A nanobody against an archaeal SWIM zinc finger protein

Our target is a SWIM zinc finger family protein from an unclassified Cenarchaeum, possibly just one domain of it. The site spans several strands, their adjoining loops and a short stretch of helix.

The target sequence: MNSREERGQAIAQRKNQIHRIDNTNYQANSQSSNKQYDIISIEYGWTCSCPDHRFRHVCCKHIHAVEISRKMREAVQKTVTIR

The starting nanobody: EVQLLESGGGLVQPGGSLRLSCAASGRTSGILWMAWFRQAPGKERELVSEISSRNPPEYADSVKGRFTISRDNSKNTLYLQMNSLKPEDTAVYYCNALIRRRGLGYEYWGQGTLVTVSS

The two are predicted to dock like this:
Amino acid sequence: MNSREERGQAIAQRKNQIHRIDNTNYQANSQSSNKQYDIISIEYGWTCSCPDHRFRHVCCKHIHAVEISRKMREAVQKTVTIR
Amino acid sequence: EVQLLESGGGLVQPGGSLRLSCAASGRTSGILWMAWFRQAPGKERELVSEISSRNPPEYADSVKGRFTISRDNSKNTLYLQMNSLKPEDTAVYYCNALIRRRGLGYEYWGQGTLVTVSS
């Protein structure tokens, strides 16, 4: 797991760092400032408004965090829905 | 269904100024952020500046203090004021917008406007 993936994992596990607006729209708190970034579903993945994603063209820690958060949520949802 | 049209490019001497415009037309509701990119000959396209409703504008280090991005929401128009231009700023400048519609983000690109900085 690379450094961005590791940081994404840590963000996903902390309380109140990833906010789900809906299944295709998330907000993530900046880990170094009081800014918030938008993580938006696109045709082939996700885009993020953070400087790392926008200026360096990489899968940033915020996108990793959203993907991990979604997997965690889906696992819980399947357990609750099956009755 | 969305078109972005850049204008304002041209030939200018080093130290000069230009103002680029990008008019967004069509179904423009749902714009989340807009940006300027540029591509110099033989180089990859790079983000120059970005503006959204959530955060202050962002700039590439190479243009900070010289370029100013702004947006007129009433006209759906994005601007880039470029001051103290250098030969290194020579590139085709592209307008970019992300529009969220029915749960998906769509990227739109303009055709580009050429800026040449040369004596």
């Amino acid at each position: 797991m690379n450094s961005r993936e590791e940081r994404g994992q840590a963000i996903a596990q902390r309380k109140n760092q990833i906010h789900r607006i809906d299944n295709t729209n998330y907000q993530a708190n900046s880990q170094s400032s009081n800014k918030q970034y938008d993580i938006i579903s696109i045709e082939y993945g996700w885009t993020c408004s953070c400087p790392d994603h926008r200026f360096r063209h990489v899968c940033c820690k915020h996108i990793h965090a959203v993907e991990i958060s979604r997997k965690m949520r889906e696992a819980v949802q399947k357990t609750v829905t099956i009755r | 269904e969305v078109q972005l049209l850049e204008s304002g490019g041209g030939l200018v001497q080093p130290g000069g100024s230009l103002r680029l415009s990008c008019a967004a037309s069509g179904r423009t509701s749902g714009i989340l952020w807009m940006a300027w990119f540029r591509q110099a000959p033989g180089k990859e396209r790079e983000l120059v500046s970005e503006i959204s409703s959530r955060n202050p504008p962002e700039y590439a280090d190479s243009v900070k203090g010289r370029f100013t991005i702004s947006r007129d929401n009433s006209k759906n128009t994005l601007y880039l004021q470029m001051n103290s231009l250098k030969p290194e700023d020579t590139a085709v400048y592209y307008c970019n917008a992300l529009i969220r519609r029915r749960g998906l983000g769509y990227e739109y690109w303009g055709q580009g406007t050429l800026v040449t900085v040369s004596s």

Nothing here is measured in the laboratory: structures and binding effects alike are computed. Numbering runs sequentially along each chain, with no antibody scheme. Replacements are always in the binder, and the residues they touch belong to the target. Take care, since both chains have an R54.

We begin with W33L and A35L in CDR1, and Y59W in CDR2. W33 lies against target I40, T47, C48, S49 and R54, while A35 and Y59 graze target R54 and F55 respectively. Predicted affinity moves downward. The mutant has no reliable pose, so we have no new contacts to explain the drop.

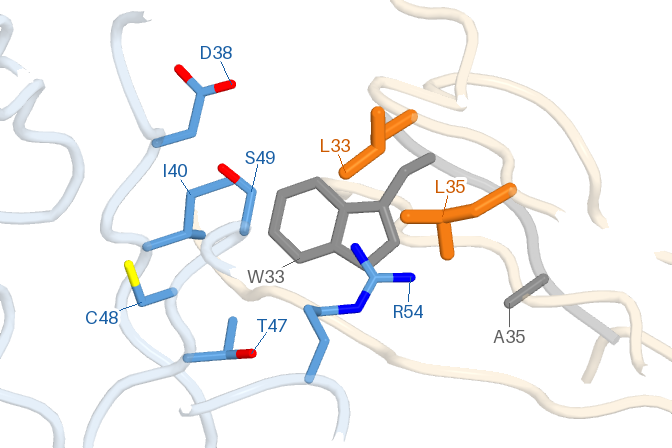
W33L and A35L near target I40, T47 and R54, with old side chains gray, new ones orange and target residues blue. The close-ups each come from a single predicted structure, whose polar contacts are dashed; the description keeps to bonds found in a majority of the models.

Now take E50Y in CDR2, with L104S, G105D and E107P in CDR3. Both glutamates form salt bridges with target R54, L104 touches S41 and I42, and G105 pairs backbone to backbone with S41. The predicted verdict is an impaired binder, with uncertain placement. Aspartate and proline may disturb the shape CDR3 needs for that pairing.

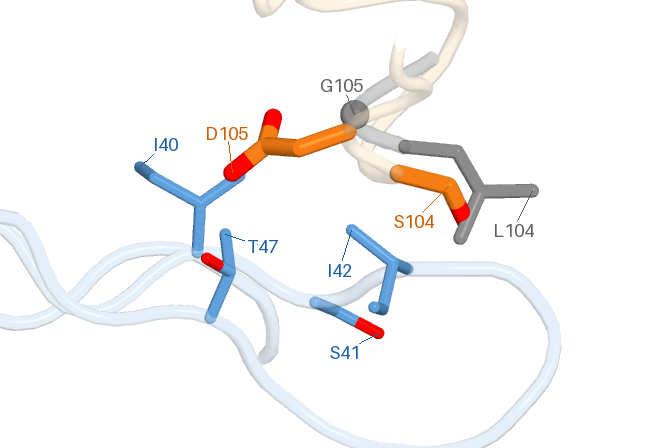
G105D and L104S, laid onto the earlier pose, near target S41 and I42.

Next come N55K, E58K and R100I. N55 touches target K35 and hydrogen-bonds to the Q36 backbone, and E58 pairs with K35 and touches F55. R100, in CDR3, makes a salt bridge to D22, hydrogen-bonds to T24 and rests on N25 and I40. In the model, these changes seem to hurt. No dependable pose emerges. Plausibly the new lysines repel K35, while isoleucine cannot supply arginine's polar contacts.

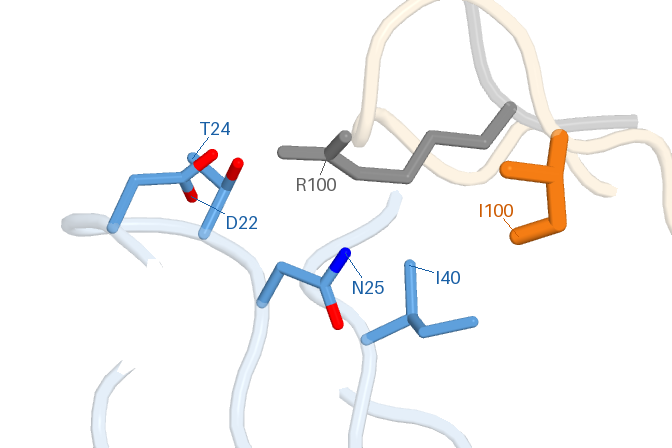
R100I beside target D22, T24, N25 and I40.

Consider W33T, R54H, N55Y and Y59I. Besides three positions we have met, this alters the binder's R54, in CDR2, which touches target Q27 and Q36 and forms a salt bridge with D38. On this prediction, binding would be weaker. The pose is unresolved, but shorter, mostly neutral histidine is probably a poor partner for D38.

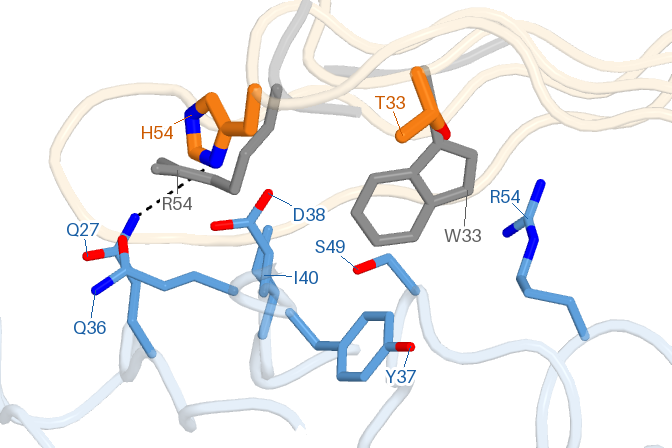
W33T and R54H near target D38, I40 and R54.

Still on the starting design, we try E50Y, N55Y and Y59P. These replace a salt bridge to target R54, contacts with K35 and Q36, and a glancing touch on F55. This mutant is expected to attach more firmly, and it becomes the running best. Y50 hydrogen-bonds to the target's S49 backbone and lies against its R54 and F55. Y55 keeps the Q36 backbone bond, P59 still only grazes F55, and a few contacts elsewhere go, including binder N96's bond to target R54.

An aromatic ring may suit that arginine and phenylalanine better than a charge alone. But both tyrosines have also appeared in losing mutants, so credit belongs to the combination.

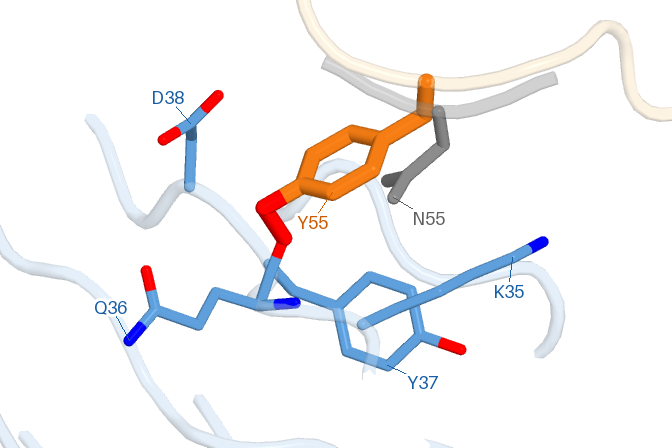
N55Y beside target K35, Q36 and Y37.

From there we make R54N, Y55N and E58D. The binder's R54 and Y55 both hydrogen-bond to the target's Q36 backbone, and its R54 and E58 form salt bridges with D38 and K35 respectively. By the model's reckoning, this is a far weaker binder than the running best. It has no trustworthy pose. Asparagine cannot make the D38 salt bridge, and aspartate may fall short of K35.

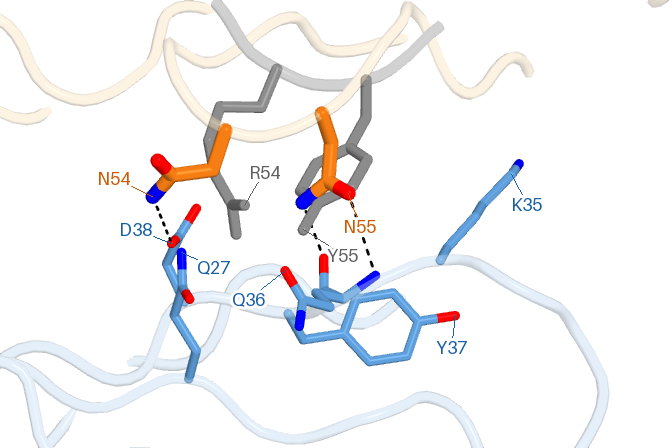
Y55N and R54N near target Q36 and D38.

What about L32M, Y50T and L104I? L32, in CDR1, touches target I40, Y50 covers target R54 and F55 and bonds to S49, and L104 meets S41 and I42. Predicted affinity stays about level, and we keep the running best. M32 still touches I40, I104 keeps I42, T50 hydrogen-bonds to target R54, and binder L98 regains contact with T47. Perhaps these gains offset the missing ring.

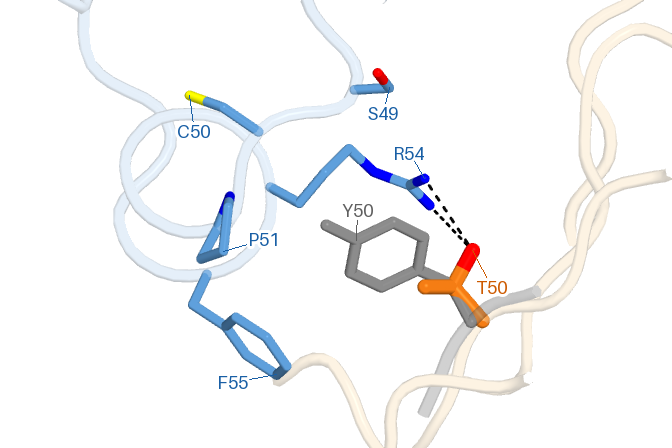
Y50T near target S49, R54 and F55.

We turn to W33R, R100L and L104A. W33 now touches target T47, C48 and S49, R100 holds D22 and T24, and L104 meets S41 and I42. The computed verdict is a severely impaired binder, with no settled pose. The likely costs are losing the D22 salt bridge and putting a positive charge near the target's R54.

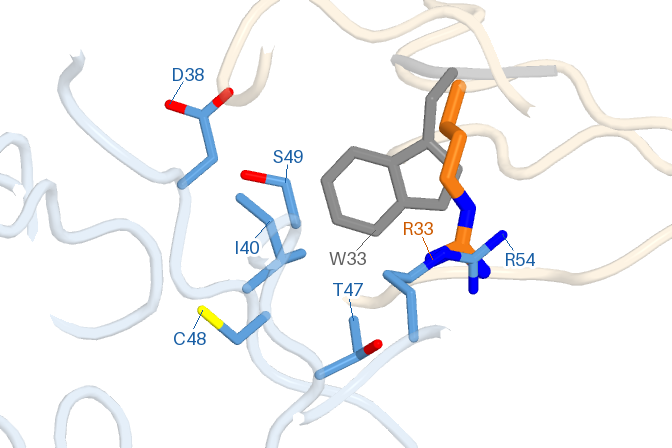
W33R, laid onto the earlier pose, near target T47, S49 and R54.

Then come W33I, Y50R, P59Q and N96S. W33 and Y50 together cover target T47 through S49, R54 and F55, while P59 and N96 hardly reach the target. These changes seem to hurt predicted binding badly. Without a credible pose we can only infer that two useful rings are gone, and that R50 may repel the target's R54.

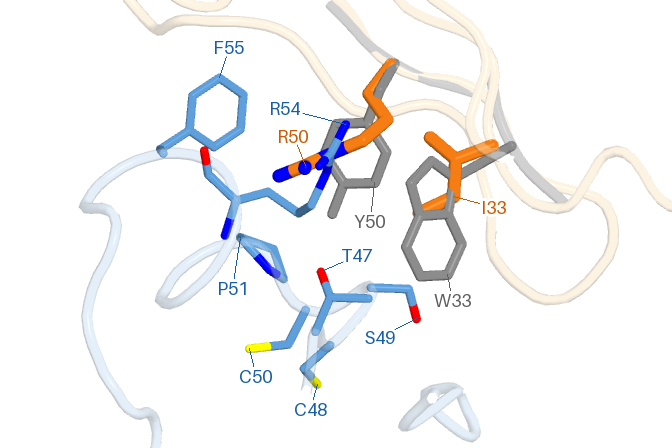
Y50R and W33I, laid onto the earlier pose, near target S49, R54 and F55.

Now L32V, A35Q and R100V. L32 and R100 both lean on target I40, R100 also holds D22 and T24, and A35 just brushes target R54. On this prediction, binding would be much weaker. The model cannot place the mutant with confidence. Once again a hydrocarbon stands in for R100, presumably leaving D22 without its partner.

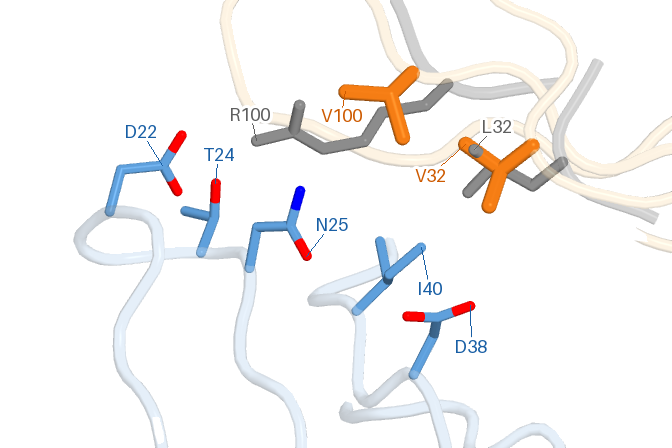
R100V and L32V near target D22, T24 and I40.

Take W33S, Y55Q, E58W and G105L. The old residues contact, in order, target T47 through S49, Q36, K35 and the S41 backbone. This mutant is expected to attach far less firmly, and its pose is uncertain. Leucine may crowd the close backbone approach that glycine allows, though any of the four could contribute.

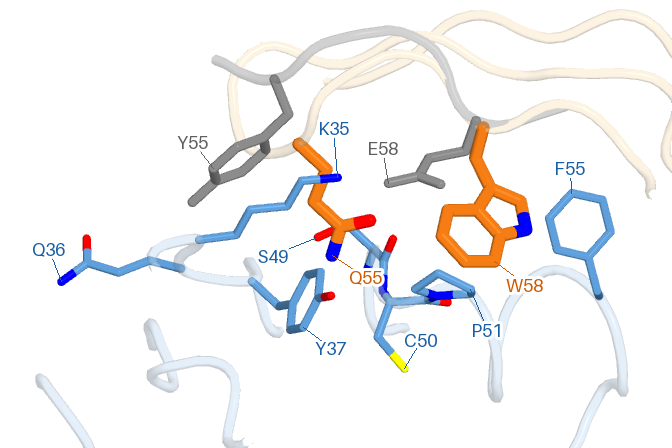
Y55Q and E58W, laid onto the earlier pose, near target K35, Q36 and P51.

Within CDR3, we try L98P, G103D and E107D. G103 hydrogen-bonds through its backbone to target T24, while L98 and E107 only skim target T47 and R54. The model rates this far below the running best, and offers no firm pose. Proline may distort the loop, and aspartate may sit badly near the target's acidic D22.

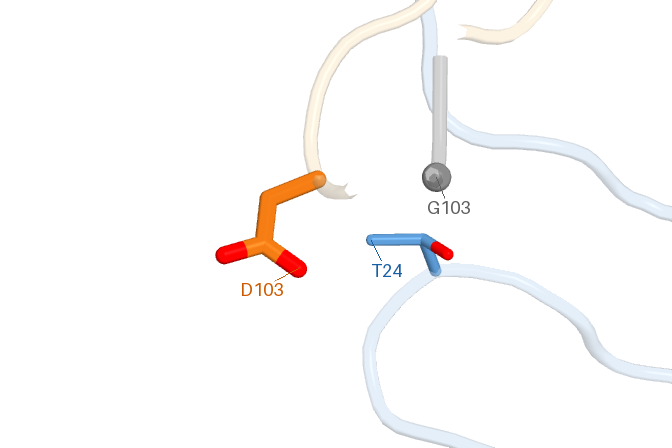
G103D beside target T24.

Next are R54L, P59M and G105Y. The binder's R54 holds target Q36 and D38, P59 grazes F55, and G105 pairs with the S41 backbone. Predicted affinity falls steeply, and no convincing pose remains. Two polar anchors are probably compromised together, one by lost charge and the other by added bulk.

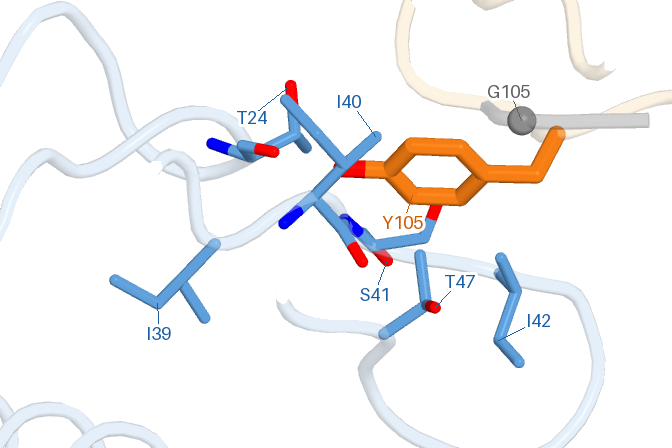
G105Y, laid onto the earlier pose, near target I40, S41 and I42.

Now consider A35L, P59I and L98I. The old residues make only marginal contact, with target R54, F55 and T47 respectively. The predicted verdict is a heavily impaired binder, without a reliable pose. Such faint contacts do not explain it; the nanobody's own packing may be disturbed.

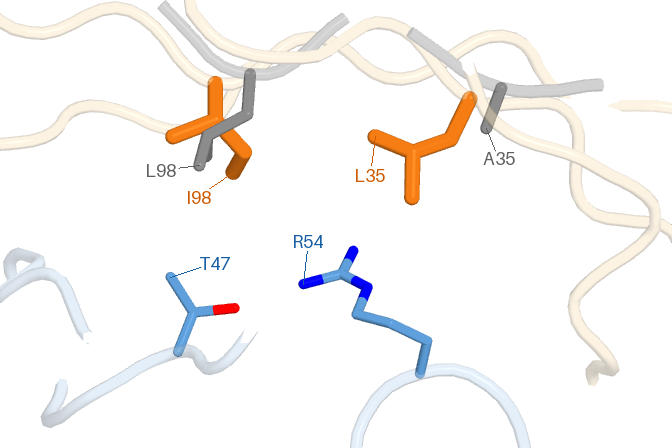
L98I and A35L near target T47 and R54.

We move to L32T, Y50G and R54G. L32 touches target I40, Y50 engages target S49, R54 and F55, and the binder's R54 holds Q36 and D38. In the model, these changes seem to hurt a great deal. Placement is again uncertain. Glycines offer no side chain, so the mutant probably gives up contacts on both the helix and the strand.

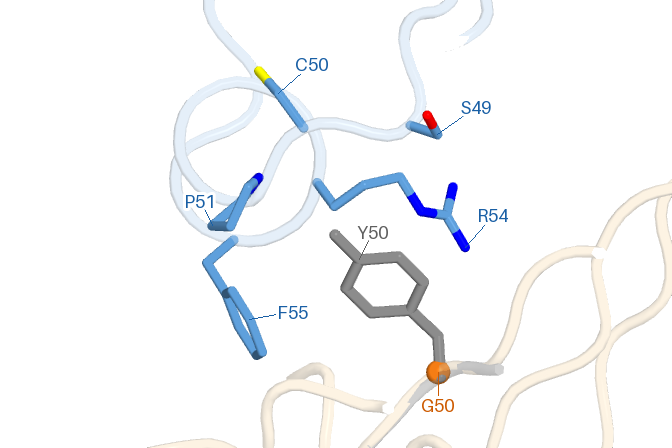
Y50G, laid onto the earlier pose, near target S49, R54 and F55.

Next, L32M, W33D and Y55L. L32 touches target I40, W33 lies along T47 through S49, and Y55 bonds to the Q36 backbone. On this prediction, binding would be stronger, and all three enter the running best. D33 forms a salt bridge with target R54, M32 keeps I40, and L55 rests on K35 and Y37. Elsewhere, binder P56, E58 and L98 pick up target K35, P51 and I40 respectively.

Of the replacements tried at 33, only aspartate complements that arginine's charge. This may be why the tryptophan can go here, although nothing isolates its effect.

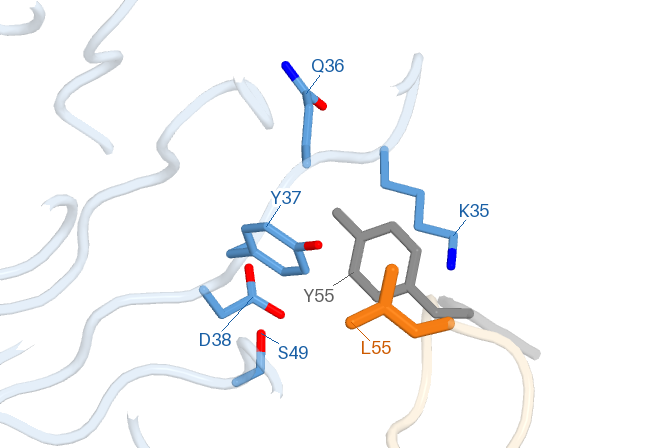
Y55L near target K35, Q36 and Y37.

On that design we make L55M, P56W, E58W and L104V. L55 touches target K35 and Y37, P56 touches K35, E58 pairs with K35 and meets P51, and L104 touches S41 and I42. This mutant is expected to attach more firmly, and it becomes the running best. Both tryptophans lie against K35, and W58 also covers P51. M55 has no steady contact, and V104 keeps I42. Binder Y50 adds P51 and a hydrogen bond to the C50 backbone, while binder S53 bonds to D38.

Broad rings against lysine's long hydrocarbon stem may repay the lost salt bridge. Remember, though, that E58W also appeared in a losing mutant, so its value seems to depend on context.

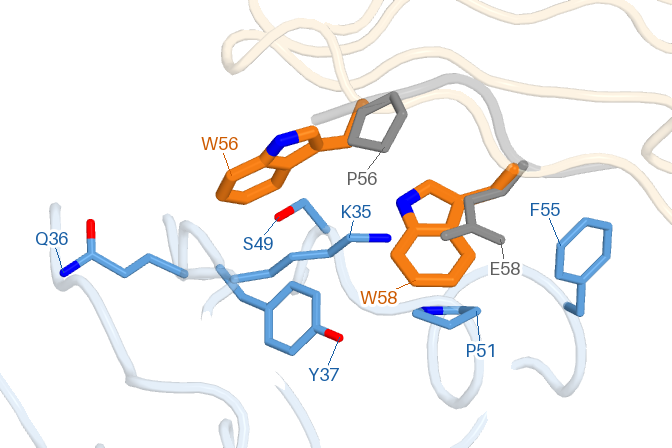
E58W and P56W near target K35 and P51.

Now Y50T, W58L and G103K. Y50 bonds to the target's S49 and C50 backbone and covers its P51, R54 and F55. W58 touches K35 and P51, and G103 bonds to T24. By the model's reckoning, this is a far weaker binder than the running best. T50 hydrogen-bonds to target R54, L58 leaves K35 for target P51, R54 and F55, and K103 keeps the T24 bond. Binder D33 loses its salt bridge and sits near the like-charged target D38, while binder M32 and L98 lose D38 and I40 respectively.

Y50T was tolerated earlier alongside W33. Here, removing two rings may shift the interface enough to turn D33 into a liability.

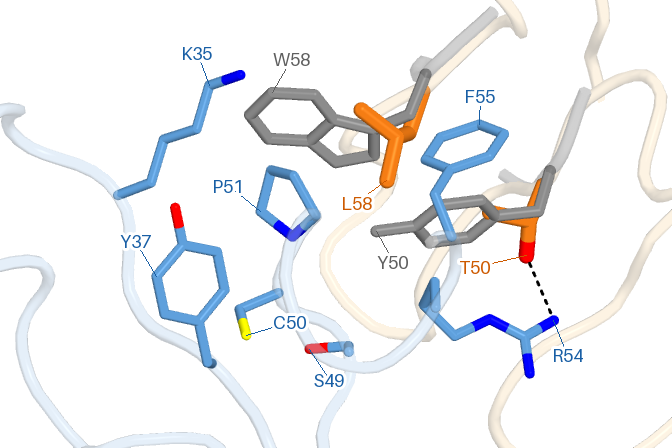
W58L and Y50T near target K35, P51, R54 and F55.

The overall best therefore carries L32M, W33D, E50Y, N55M, P56W, E58W, Y59P and L104V. Its modelled interface is confident, and its predicted binding is far better than at the start.

Its sequence: EVQLLESGGGLVQPGGSLRLSCAASGRTSGIMDMAWFRQAPGKERELVSYISSRMWPWPADSVKGRFTISRDNSKNTLYLQMNSLKPEDTAVYYCNALIRRRGVGYEYWGQGTLVTVSS

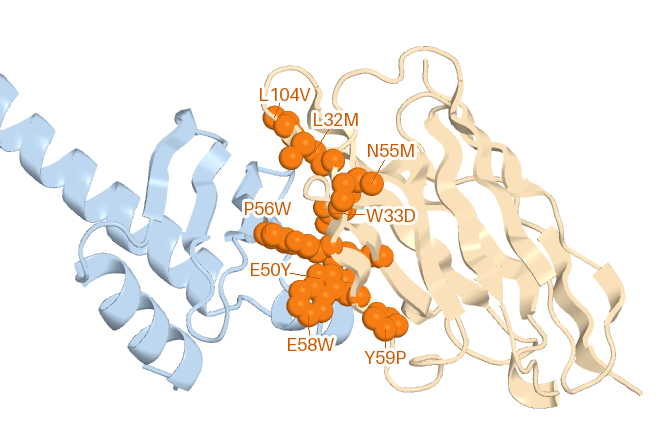
The final complex, target pale blue and binder pale orange, with side chains that differ from the start as orange spheres.

So what does this target want? Every mutant changes several positions, so we are reading patterns. The predictions favor arginines at binder 54 and 100, facing target D38 and D22, and aspartate at 33, facing target R54. They favor tyrosine at 50, over the target's helix and bonded to the backbone just before it, and tryptophans at 56 and 58 against K35. Moderate hydrophobic side chains at 32, 98 and 104 suit target I40 and I42, and glycines at 103 and 105 suit the backbone bonds to T24 and S41.

They argue against removing either anchoring arginine, enlarging binder A35 or G105, placing positive charge opposite target K35 or R54, and shrinking the rings at 50 and 58 together once D33 is present.